Interviewer: The target is coenzyme PQQ synthesis protein D (PqqD) from Desulfoferula mesophilus: MSLQIKGFDVHSETIAGETVIVHLATGNYYSLRGVGTAIWKLIETGAGEERITQCLAEHYGRSVEELKKDVGDFIARLRMEELIEDGQAGQDAAGLALDTQSLESAYAPPTIETYSDMQELLLIDPVHEVDDTGWPNKGSDAN

The starting design is a 91-residue minibinder: MTEEEERRLRMRRFKFKLAVAIMRLYIAYEESGGGPSDEALEIFEAIIEYFEENGYFEEFDEFAKEDPDFAELREVFEEFRRLYEELRRRR

Where do they meet?

Designer: Binder helices 1 and 2 cover target strands bearing Val20, Val22 and Tyr29, and a largely hydrophobic stretch from Asp117 to Ile124. All structures and outcomes here are computed, with no experimental check. Each variant is made from and compared with the best design so far, the template.

Interviewer: Should I expect V20Y to change binding?

Designer: Yes, much for the worse, as predicted. Binder Val20, on helix 1, rests against target Tyr29 and Met118. Tyrosine yields no reliable pose, probably because its ring cannot fit.

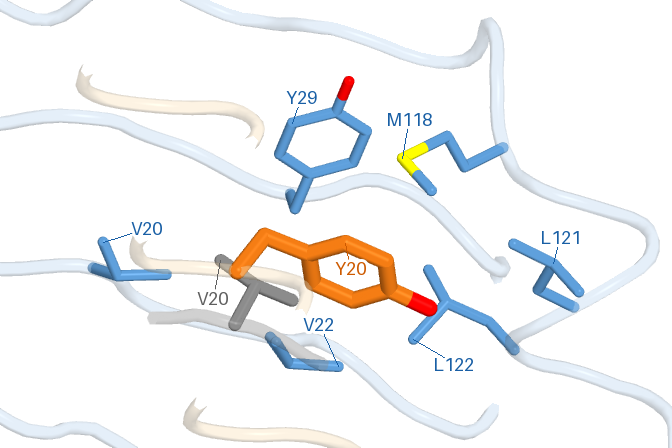
V20Y, with the old side chain gray, the new one orange and target residues, including Tyr29 and Met118, blue. These views use one predicted model apiece and draw its polar contacts as dashes; the text counts only contacts that most of the models share.

Interviewer: Does I43N favour or disfavour binding?

Designer: It strongly favours predicted binding and becomes the template. On helix 2, isoleucine touches target Ile124; asparagine instead hydrogen-bonds to the target's Leu121 backbone. Binder Tyr50 gains contact with that leucine, while binder Arg24 loses its bond to the target's Ile124 backbone. Even hydrophobic stretches offer polar backbone groups, which may explain the gain.

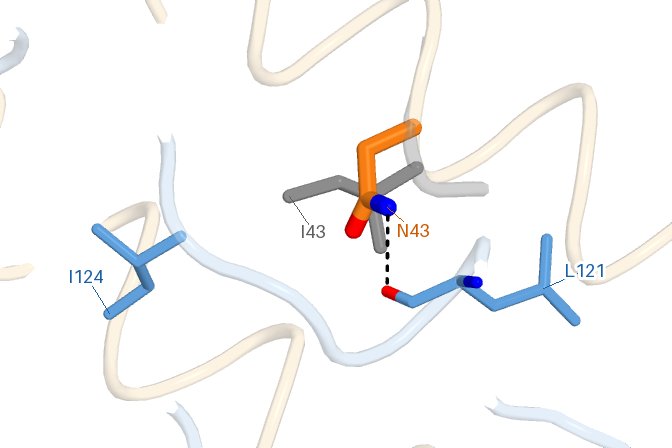
I43N with target Leu121 and Ile124.

Interviewer: Would L73A outcompete the template?

Designer: No, it is predicted to lose. Binder Leu73, on helix 4, lies against target Ile15, which alanine hardly reaches. The pose shifts, and binder Lys17 and Asn43 lose hydrogen bonds, suggesting that leucine steadies the arrangement.

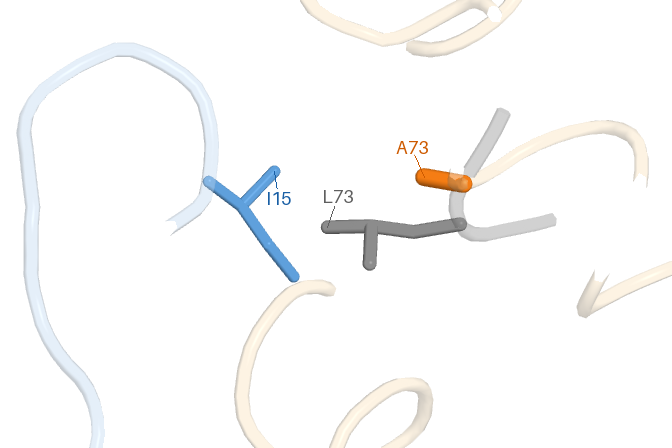
L73A near target Ile15, with the old binder laid onto the new pose.

Interviewer: Does I27M tend to improve or spoil binding?

Designer: It tends to spoil it in the model. Both side chains reach from helix 1 to target His11 and Leu24, but the pose shifts. Binder Phe16 leaves target Tyr29, although binder Tyr50 gains a bond to the target's Asp117 backbone. Branched isoleucine may seat the helix better than flexible methionine.

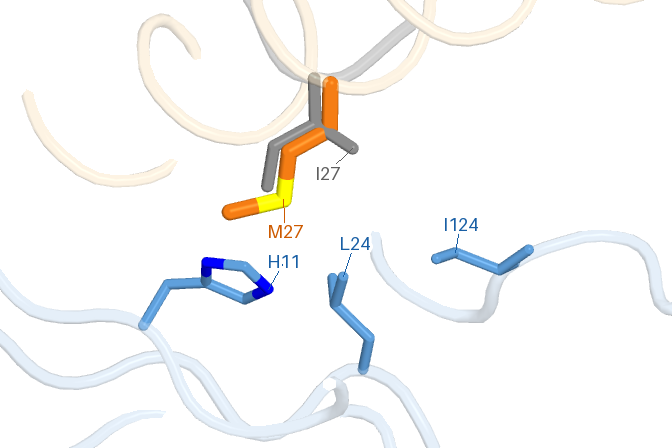
I27M with target His11, Leu24 and Ile124.

Interviewer: Should I worry that R12F might wreck binding?

Designer: Yes, binding is predicted to worsen greatly. The template's Arg12, on helix 1, forms salt bridges with target Glu18 and Glu113, despite target Arg33 nearby. Phenylalanine cannot make these and finds no lasting contact, and the binder sits differently.

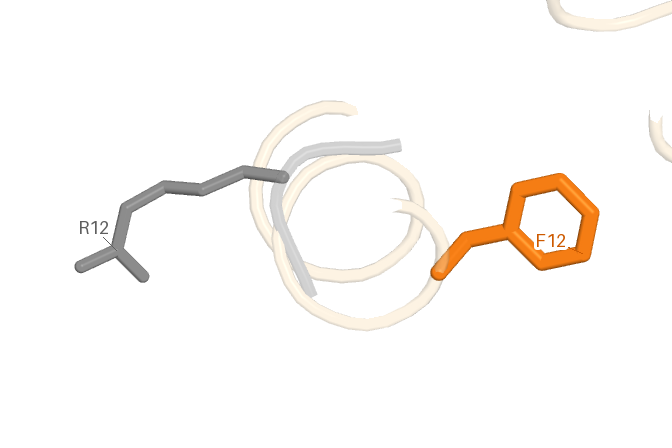
R12F, with the old binder laid onto the new pose and no target residue close enough to draw.

Interviewer: Classify binding with R12K: increased, decreased or unchanged?

Designer: Sharply decreased, by prediction, with no dependable pose. Lysine keeps the charge, so bridging the target's glutamates may require arginine's reach and broad hydrogen-bonding tip.

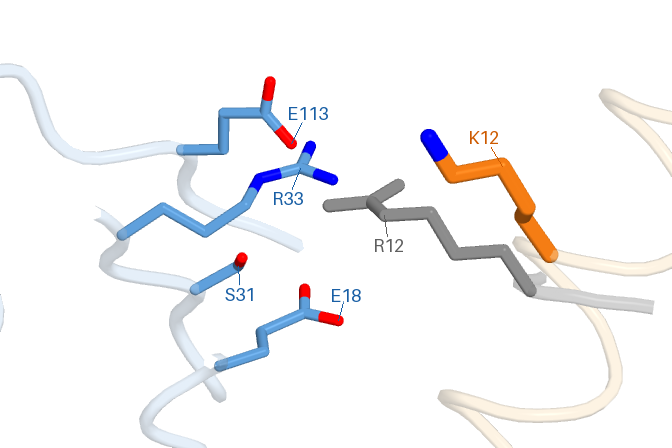
R12K with target Glu18, Ser31, Arg33 and Glu113.

Interviewer: Should R24F leave binding intact, or change it?

Designer: Predicted binding changes greatly, for the worse. Binder Arg24, on helix 1, hydrogen-bonds to the target backbone at Leu121, Leu122 and Leu123. Phenylalanine's ring cannot donate those bonds, which may be why no convincing pose emerges.

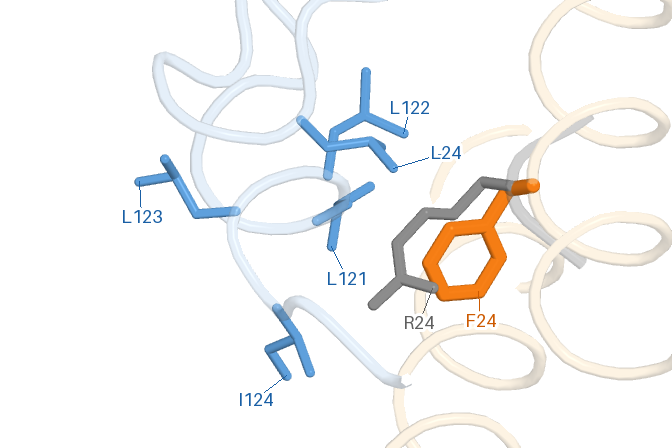
R24F with target residues including Leu121, Leu122 and Leu123.

Interviewer: Comment on whether I27S favours binding.

Designer: It heavily disfavours modelled binding, leaving the binder's placement uncertain. Small, polar serine probably cannot cover target His11 and Leu24 as isoleucine does.

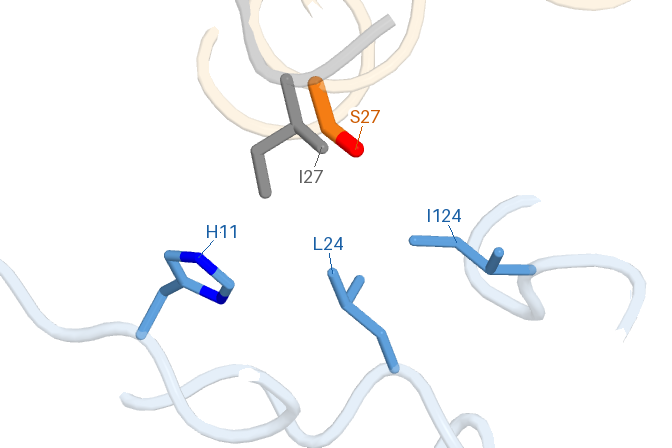
I27S laid onto the earlier design's pose, with target His11, Leu24 and Ile124.

Interviewer: Would E39S beat the template for the target?

Designer: No, it is expected to lose. Neither the template's Glu39, on helix 2, nor serine keeps a stable target contact, so the contacts don't explain this.

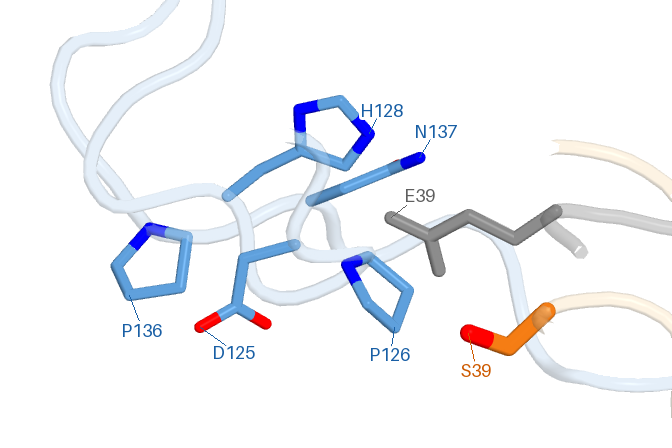
E39S with target residues including Asp125, Pro126 and His128.

Interviewer: Is F16L likely to improve or spoil binding?

Designer: It improves predicted binding and joins I43N in the template. On helix 1, leucine retains phenylalanine's contacts with target Val20, Tyr29, Ser31 and Tyr115, dropping Tyr30. Binder Arg24 gains contact with target Leu121, and binder Tyr50 bonds to the target's Asp117 backbone. A smaller hydrophobic group may let both helices settle better.

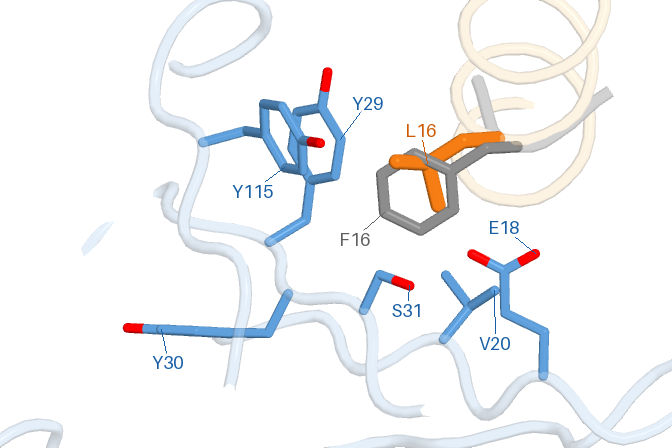
F16L with target residues including Val20, Tyr29 and Tyr115.

Interviewer: I'm worried L16E might wreck binding. Should I be?

Designer: Yes, computed binding is far worse. Glutamate hydrogen-bonds to target Ser31 but gives up Tyr29 and Tyr115 and brings negative charge beside target Glu18. Binder Arg12 loses its links to target Glu18 and Ser31, and binder Lys17 its bond to target Tyr29. New hydrogen bonds from binder Arg13 and Arg24 apparently cannot compensate.

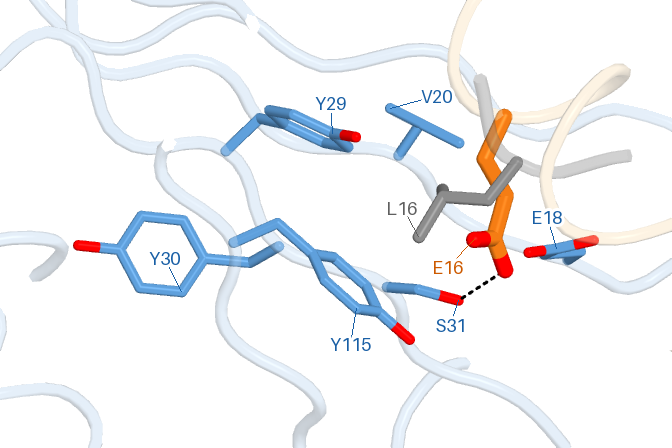
L16E with target residues including Glu18, Val20 and Ser31.

Interviewer: Is binding increased, decreased or unchanged with A21V?

Designer: Greatly decreased in the prediction. Binder Ala21, on helix 1, only grazes target Met118; valine meets target Leu121 and the pose moves. Binder Lys17 loses its bond to target Tyr29, and binder Tyr50 leaves target Met118. The extra bulk may act as a wedge.

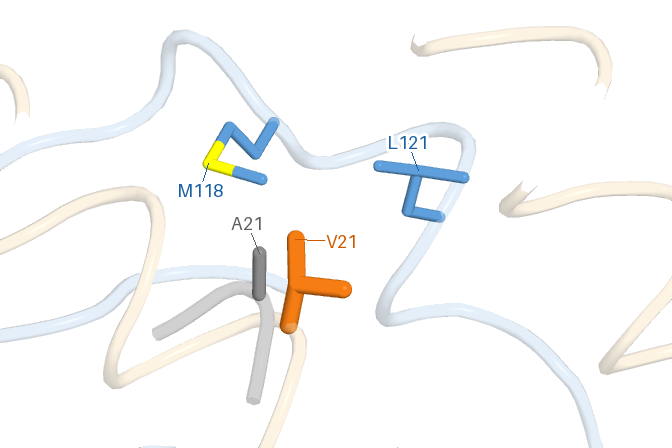
A21V with target Met118 and Leu121.

Interviewer: Should I expect Y50R to alter binding?

Designer: Yes, for the worse, as modelled. On helix 2, tyrosine lies against target Met118 and Leu121 and bonds to the Asp117 backbone. Arginine trades these for a salt bridge with target Glu120, and binder Lys17 loses its bond to target Tyr29. The ring's contacts seem worth more than the charge pair.

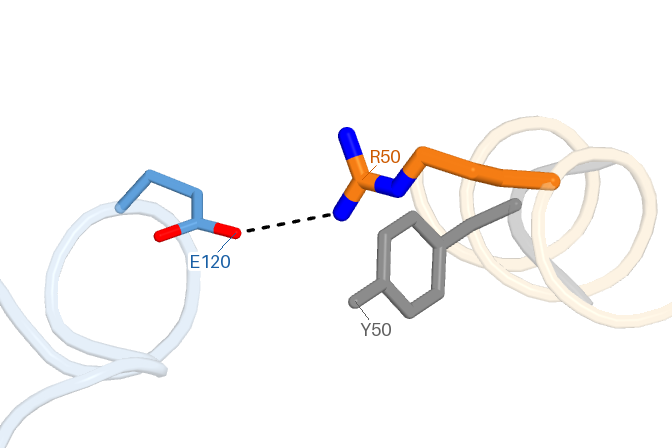
Y50R near target Glu120, with the old binder laid onto the new pose.

Interviewer: Does F14L work for or against binding?

Designer: It favours predicted binding and is carried into the template. Neither side chain at this helix 1 position consistently touches the target, so the contacts leave the gain unexplained.

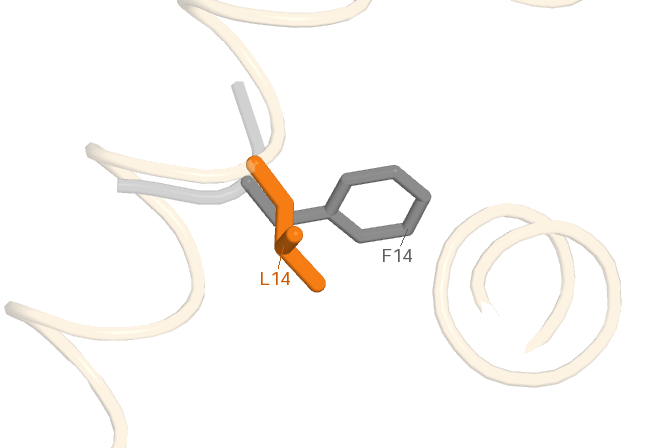
F14L, with no target residue close enough to draw.

Interviewer: Would A21E outcompete this template?

Designer: No, it is predicted to lose badly. Glutamate reaches target Leu121 and the pose shifts, taking binder Leu16 off target Val20 and Tyr29, and binder Met23 off target His11. As with valine, there seems too little room.

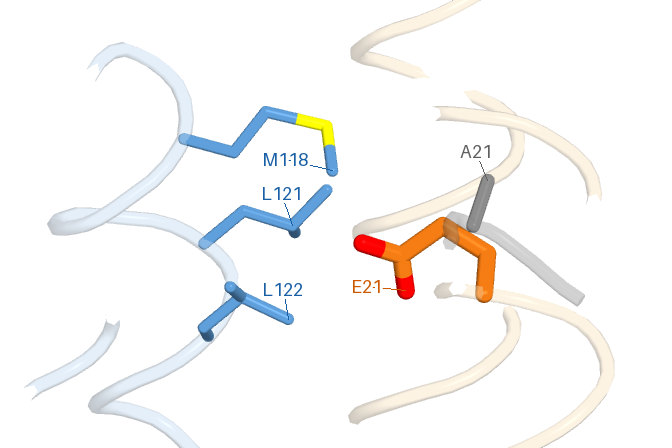
A21E with target Met118, Leu121 and Leu122.

Interviewer: Does E42Q tend to improve or spoil binding?

Designer: It seems to do neither in the model, so the template stays. On helix 2, neither glutamate nor glutamine holds a target contact, which fits the charge mattering little.

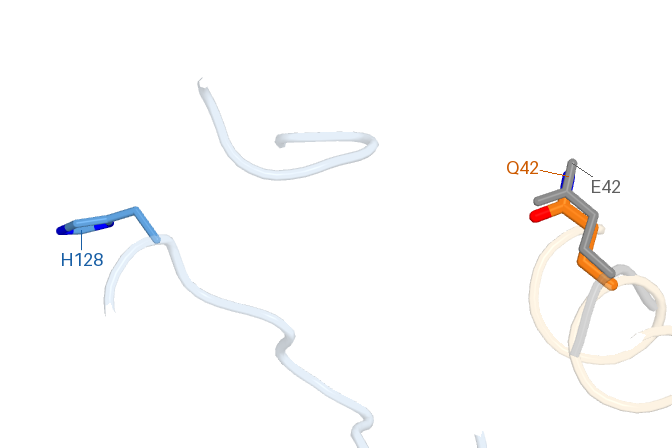
E42Q with target His128.

Interviewer: Which design is best overall?

Designer: I43N+F16L+F14L, with a confidently modelled interface and far better predicted binding than the start: MTEEEERRLRMRRLKLKLAVAIMRLYIAYEESGGGPSDEALENFEAIIEYFEENGYFEEFDEFAKEDPDFAELREVFEEFRRLYEELRRRR

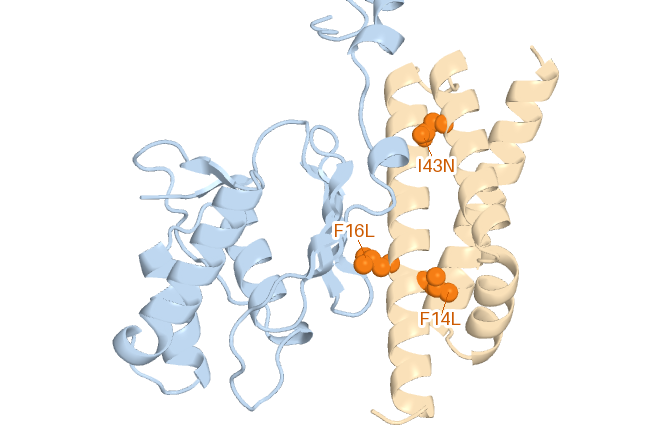
The final complex, with the target pale blue, the binder pale orange and side chains that differ from the start as orange spheres.

Interviewer: What does this target want from a binder?

Designer: The predictions favour a hydrophobic face on helix 1: binder Leu16, Val20, Met23 and Ile27 against the target's strands. Polar anchors flank it, with binder Arg12 meeting target Glu18 and Glu113, binder Lys17 meeting target Tyr29 and Asp117, and binder Arg24 and Asn43 bonding to the backbone around target Leu121. Binder Ile47 and Tyr50 cover that leucine. The roles of binder Lys17, Met23 and Ile47 rest on contacts alone.

Away from the interface, the predictions prefer leucine at binder position 14 and glutamate at 39. They disfavour extra bulk at 20 or 21, negative charge at 16, methionine or serine at 27, and trimming Leu73. They also favour keeping Tyr50's ring and both anchoring arginines, with even lysine a poor substitute at 12.